# Reading a nanobody interface with a Morchella A/B barrel protein

The target is a stress-response A/B barrel domain-containing protein from Morchella, possibly a single domain of it: MTITHIVMLKYPEGTSEATIKQTLDDAIALKSTCLHPKTGKPYMLSVKAGRDNSPEGIQNGFTHLFVMEFENAEDRDYYVAKDPVHQVYVKMLGALPIGAVMVMDFEGGCY

The starting binder is a nanobody: DVQLVESGGGLVQPGGSLRLSCAASESIASDKYMAWYRQGPGEQRELVAVINDNRFAGYADSVKGRFTISRDNAKNMVYLLMSNLRPEDTAVYYCNRLDKDPWGQGTQVTVSS

Backbone model:
């Protein structure tokens, strides 16, 4: 069962466009740079990232997000807990003045 | 093509330390990632440590807390400081630009009593 992994980011006003672009480009690049420990091959099925453009006005201050898909919970668990390239990405985020990060995961059809 | 030459391997007792060096023939300053891999007898090459161009580092679980990767872009050098070595760390160690050709010859690390 595929797992959808959603990361929402709250960039403060005045955050440079270059900083935002770097953060999102680096997230997109994880699809090719995160390699499965047994196969040596990419294991993330997809990643999409972008700026919020919802007209409903209820984003609660979040400005950008990225969405990743994994084939199963085991691959998602490896990504979040073990993957060395993911570790680098998380440390990079922690060094930036991002106002908030929200993470939610789901398996489709599980309520 | 960048040439990568690993050195600093050797025979060491369990609990010992080694520092591996990797000399690159061209500037590594523009390489987003530099990494160390290892390959034990009859095994596939595995990623051990990675460091990005802002010097944030990540590690395989098997070496966390014992190994430290670093890079010196001015000298075109990448290092792996290994401490509290175990027999399971016995392998040929390679540095690389995160799974990209070409690979160097590697440097042998042997941990035995």
């Amino acid at each position: 069962m595929t797992i959808t992994h959603i990361v929402m980011l709250k960039y403060p006003e005045g955050t440079s466009e270059a900083t935002i672009k770097q953060t999102l480009d680096d997230a997109i690049a994880l699809k090719s740079t995160c390699l499965h420990p047994k196969t040596g091959k990419p294991y993330m099925l997809s990643v999409k990232a972008g700026r919020d453009n919802s007209p409903e006005g209820i984003q609660n201050g979040f400005t950008h997000l990225f969405v990743m898909e994994f084939e199963n919970a085991e691959d998602r668990d490896y990504y979040v807990a073990k993957d060395p390239v993911h570790q680098v990405y998380v440390k990079m985020l922690g060094a930036l003045p991002i106002g908030a990060v929200m993470v939610m995961d789901f398996e489709g059809g599980c309520y | 093509d960048v040439q990568l030459v690993e050195s600093g391997g050797g025979l060491v007792q369990p609990g010992g330390s080694l520092r591996l060096s990797c000399a690159a023939s061209e500037s590594i300053a523009s390489d987003k990632y530099m990494a160390w891999y290892r390959q034990g007898p009859g095994e596939q090459r595995e990623l051990v440590a990675v460091i990005n161009d802002n010097r944030f580092a990540g590690y395989a679980d098997s070496v966390k807390g014992r190994f430290t990767i670093s890079r010196d872009n001015a000298k075109n050098m990448v290092y792996l400081l290994m401490s509290n070595l175990r027999p399971e760390d016995t392998a040929v160690y390679y540095c690389n630009r995160l799974d990209k050709d070409p690979w160097g010859q590697g440097t042998q690390v042997t941990v035995s009593s």

The site is mostly helical, with a loop at its edge. Binder CDR2 lies along target P84 to A95, CDR1 reaches target D26 and V85, and CDR3 meets target T33, V85 and L35. Numbering is sequential along each chain and follows no antibody scheme.

All structures and binding effects here are computed, and only experiments could confirm them. Each design alters the parent sequence, the best binder so far. Residues belong to the binder unless marked as the target's.

## CDR2 and the target helix

Q: What do A57V and G58S do together?

A: They are predicted to be strongly deleterious. Position 57 keeps its backbone hydrogen bond to target K91. Where glycine only grazes the helix, S58 packs against and hydrogen-bonds to target P84 and Q87, but Y59 loses its backbone bond to target Q87. The added bulk may displace the strand.

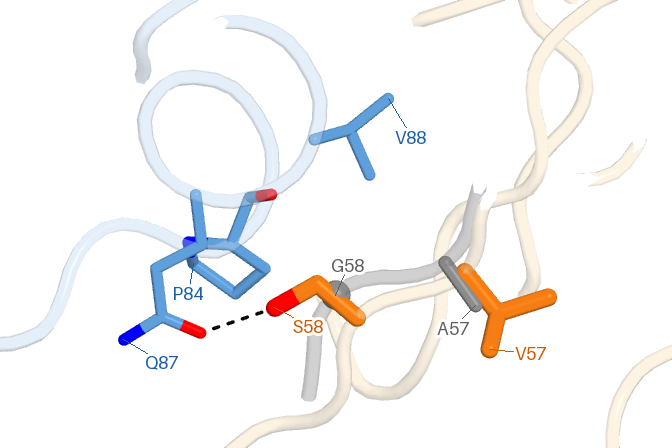
G58S and A57V beside target P84, Q87 and V88, with old side chains gray, new ones orange and target residues blue. Here and below, any dashes link polar atoms that lie close in one sampled model; the text goes by what most predictions agree on, which may be fewer bonds.

Q: How does a design with F56W, Y59W and D99Y fare?

A: It is inferior by the score. F56 rests on target K91, M92 and A95, whereas tryptophan misses M92, suggesting a poorer fit. W59 preserves the backbone bond, and Y99 adds target G40 to its L35 contact.

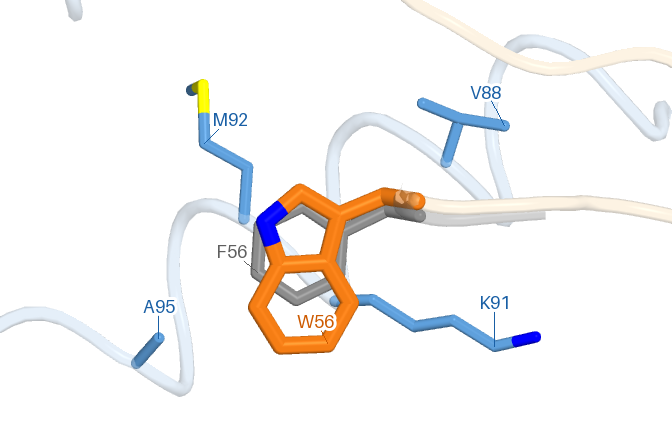
F56W with target V88, K91, M92 and A95.

Q: What follows from F56Y, G58A and Y59R?

A: Affinity is expected to fall sharply. Y56 retains phenylalanine's contacts and A58 presses on target P84 and Q87, but R59 lacks the backbone bond to target Q87. Even a methyl group at 58 may crowd this spot, though arginine could also be responsible.

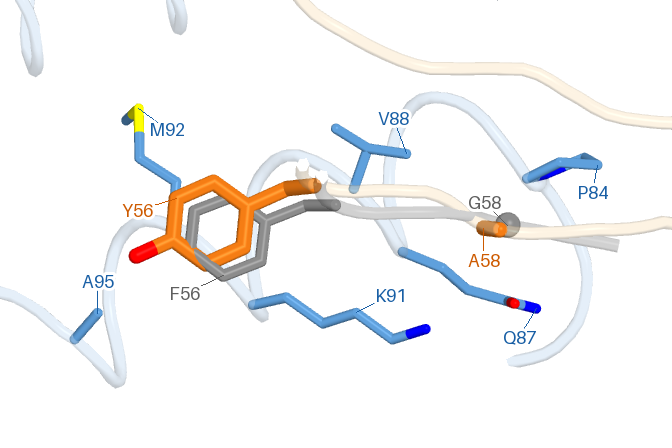
F56Y and G58A with target P84, Q87, V88, K91, M92 and A95.

Q: What is the effect of V50M, F56L and L98M?

A: The design is far inferior by the score. M50 gains target V88, but L56 loses target A95, M98 only brushes target T33 and V85, and Y33 leaves target V85. Shape appears to matter even among hydrophobic side chains.

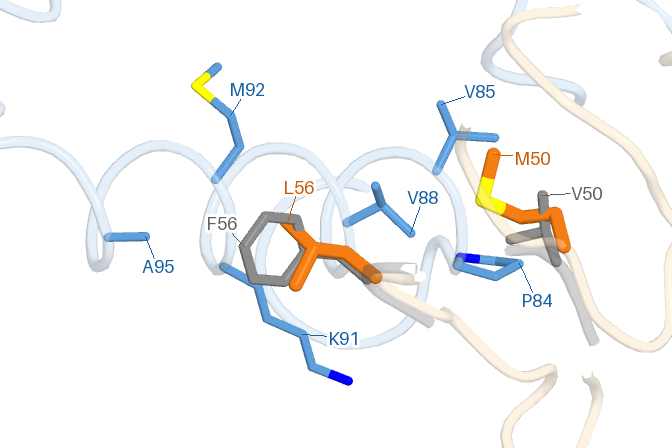
F56L and V50M with target P84, V85, V88, K91, M92 and A95.

Q: How do G58D and Y59W compare with the parent sequence?

A: They are predicted to be highly deleterious. The complex cannot be modelled confidently, so contacts offer no explanation. W59 keeps its backbone bond in an earlier design, which casts suspicion on the aspartate.

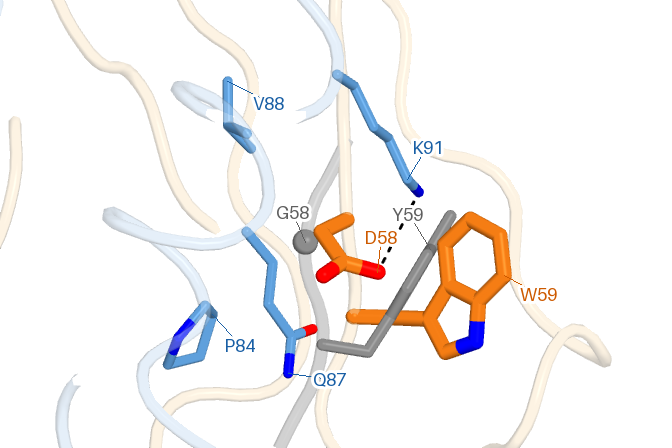
G58D and Y59W with target P84, Q87, V88 and K91.

## CDR1, CDR3 and the strand between them

Q: What happens with K32R and D99S?

A: The pair is predicted to be beneficial and enters the parent sequence. R32 keeps the salt bridge to target D26 and also packs against target Q22, plausibly through its broader guanidinium group. S99 largely gives up aspartate's contact with target L35. Either substitution could supply the gain.

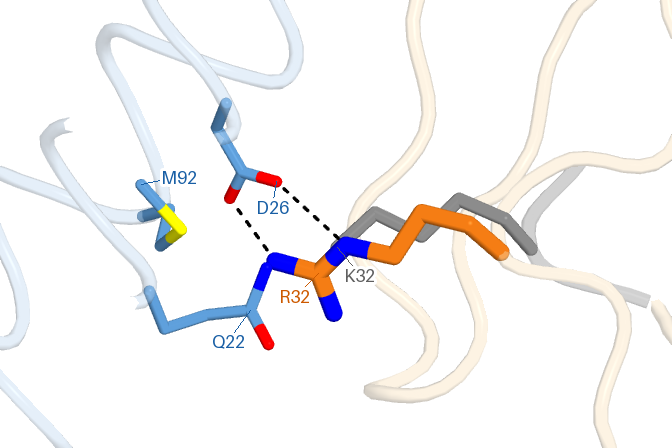
K32R with target Q22, D26 and M92.

Q: What do G58K, Y59R and S99A do?

A: They are expected to reduce affinity greatly. K58 packs on target P84, Q87 and V88, A99 meets target L35, and Y33 shifts from target V85 toward D26 and V88. However, the backbone bonds at 57 and 59 disappear, as does D61's packing on target K82. New packing seems a poor trade for these anchors.

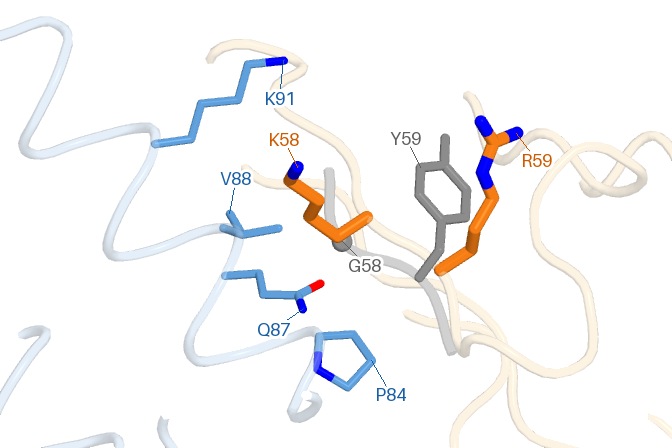
G58K and Y59R with target P84, Q87, V88 and K91.

Q: How does the combination R32H, Y33R and V50I fare?

A: By the score, it is much inferior. Histidine, shorter and mostly uncharged, loses target Q22 and the D26 salt bridge. R33 only skims target V85, where tyrosine packs. I50 adds target V88, apparently without compensating.

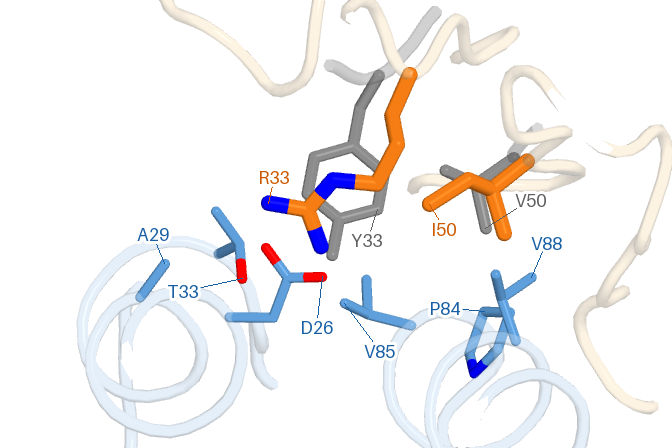
V50I and Y33R with target D26, A29, T33, P84, V85 and V88.

Q: What comes of G58S, L98R and S99G?

A: A large reduction in affinity is expected. No reliable binding arrangement emerges. Crowding at 58, a charge replacing the leucine against target T33, and a looser CDR3 are all possible causes.

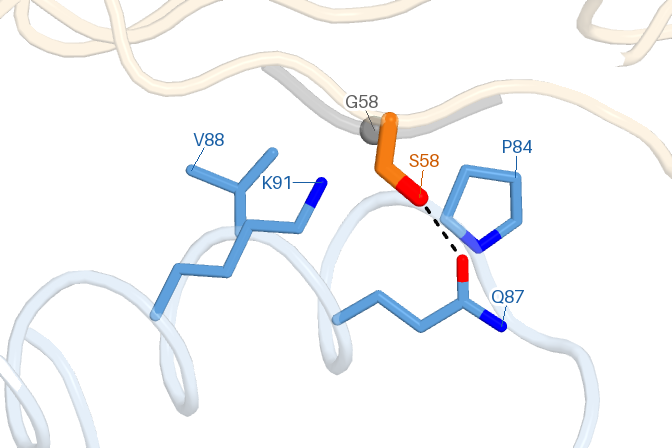
G58S with target P84, Q87, V88 and K91.

Q: What about Y33F with G58N?

A: The pair is predicted to be severely deleterious. The binder's placement becomes uncertain, leaving no contacts to compare. Phenylalanine preserves the ring that meets target V85, so asparagine beside the helix seems the likelier cause.

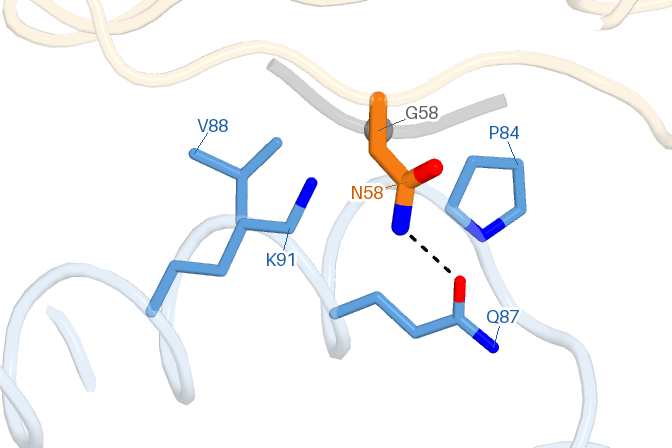
G58N with target P84, Q87, V88 and K91.

## Around target D26 and V88

Q: What do R32Y, N52I and S99H change?

A: The design is inferior by the score. Y32 holds neither target Q22 nor D26, again suggesting a need for positive charge. I52 stays on target V88, H99 packs on target L35 and Y33 hydrogen-bonds to target D26, but Y33 and V50 both leave target V85.

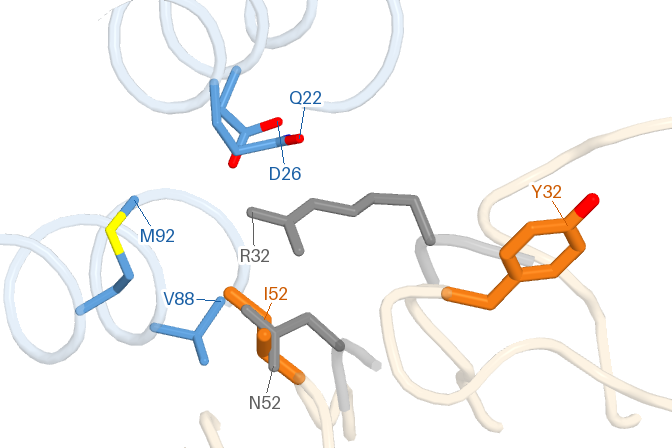
R32Y and N52I with target Q22, D26, V88 and M92.

Q: What is the result of M34L, N52M and S99P?

A: They are expected to enhance affinity and are carried forward. M52 extends from target V88 to M92, and V50 gains target V88. R32 packs against target D26, while Y33 trades target V85 for a hydrogen bond to D26. Neither L34 nor P99 makes lasting target contact, so any contribution is probably through loop shape.

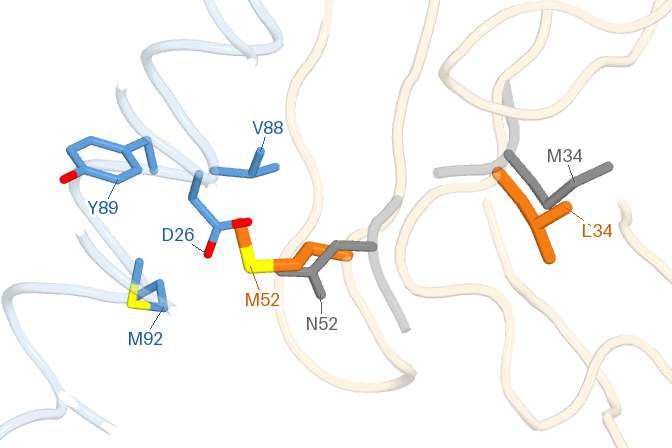
N52M and M34L with target D26, V88, Y89 and M92.

Q: How do M52N, R55K and K100P fare?

A: This design is superior by the score and becomes the parent sequence. N52 gives up target M92, so methionine is not essential. K55 loses arginine's faint touch on target A95, and P100 has no stable contact. Y33 exchanges target D26 for T33 and V85, L98 gains target L35, and P99 now rests on target S32 and T33. Adjacent prolines may stiffen CDR3 helpfully, although no substitution is isolated.

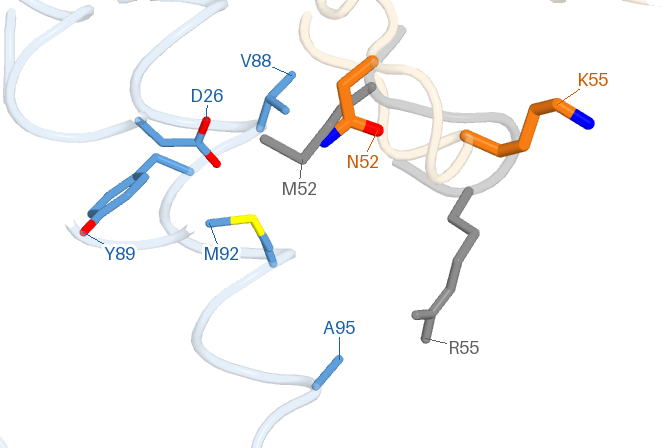
M52N and R55K with target D26, V88, Y89, M92 and A95.

Q: What follows from R32L, Y33F and F56T?

A: They are predicted to be strongly deleterious. L32 loses target Q22 and the D26 salt bridge. The small T56 meets target V88 and K91 but cannot span to M92 and A95. F33 keeps tyrosine's packing, pointing to the other substitutions.

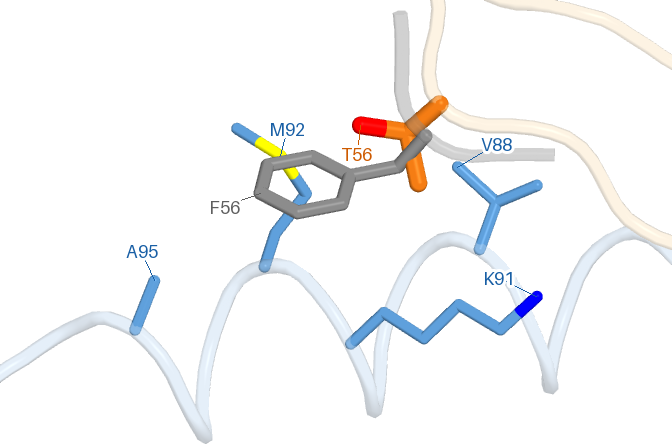
F56T with target V88, K91, M92 and A95.

## Around target T33 and V85

Q: What do Y33D and G58H do?

A: Expected affinity drops steeply. No dependable complex is modelled, so explanations are tentative. Aspartate replaces the ring on target T33 and V85 with a charge near target D26, while histidine may crowd the helix.

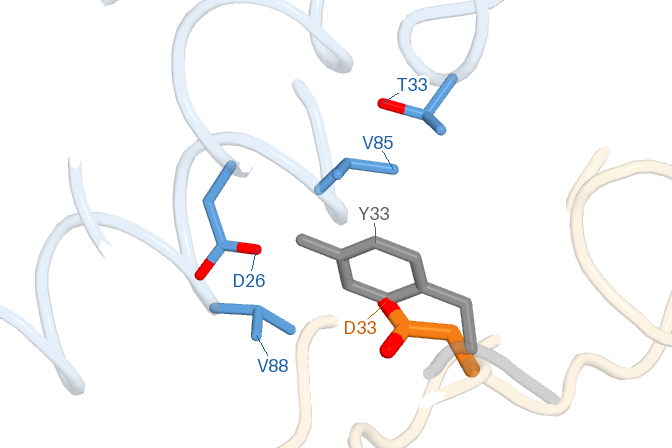
Y33D, with the variant laid onto the earlier design's pose, beside target D26, T33, V85 and V88.

Q: How do L98V and P99V compare with the parent sequence?

A: They are far inferior by the score. The binder docks differently: position 98 moves from target T33 and L35 to P84, V85 and V88, and position 99 loses target S32 and T33. Leucine's reach and proline's rigidity may help seat CDR3.

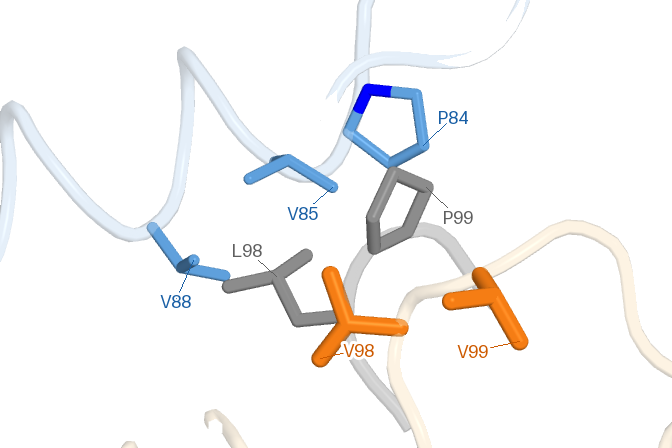
L98V and P99V, with the old binder laid onto the new pose, beside target P84, V85 and V88.

Q: What is the effect of Y33E and G58A?

A: It is predicted to be highly deleterious. The model finds no convincing placement. Glutamate probably suits nonpolar target V85 poorly, but alanine again fills the space that glycine leaves free.

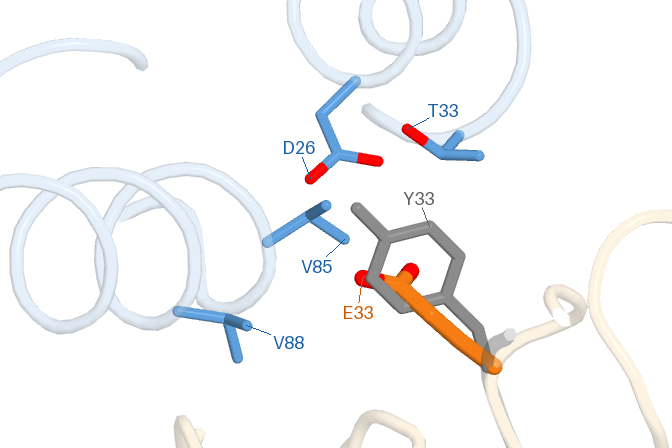
Y33E, with the variant laid onto the earlier design's pose, beside target D26, T33, V85 and V88.

Q: What happens with R32K, L34M and P99D?

A: These returns to starting residues are expected to reduce affinity substantially. The binding orientation changes. K32 still forms the salt bridge to target D26 but swaps target Q22 for T33. D99 leaves target S32 and T33 and merely grazes L35, while position 34 stays out of contact. The salt bridge alone appears insufficient to hold the arrangement.

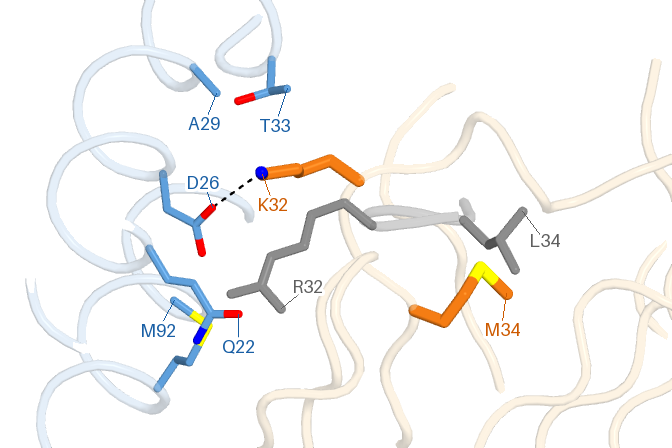
R32K and L34M with target Q22, D26, A29, T33 and M92.

## What the target wants

The best design carries K32R, M34L, R55K, D99P and K100P. It is far superior to the start by the score, and its interface is modelled with confidence.

Its sequence is: DVQLVESGGGLVQPGGSLRLSCAASESIASDRYLAWYRQGPGEQRELVAVINDNKFAGYADSVKGRFTISRDNAKNMVYLLMSNLRPEDTAVYYCNRLPPDPWGQGTQVTVSS

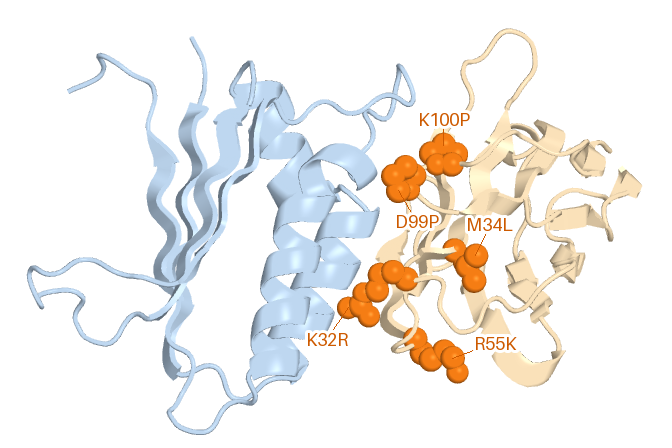
The whole final complex, with the target pale blue, the binder pale orange and side chains that differ from the start as orange spheres.

The predictions favor arginine at 32 for target D26 and Q22, an aromatic ring at 33 for target T33 and V85, and phenylalanine at 56 across target K91, M92 and A95. In CDR3 they favor L98 against target T33 and L35, followed by prolines.

Along the helix, they favor keeping nonpolar L47 and V50 on target P84, D61 paired with target K82, and the backbone bonds from A57 and Y59 to target K91 and Q87. Position 52 accepts asparagine or methionine against target V88.

They disfavor losing the positive charge at 32, adding charge at 33, and replacing G58. Every design with a side chain at 58 scores far lower, although each also carries other substitutions.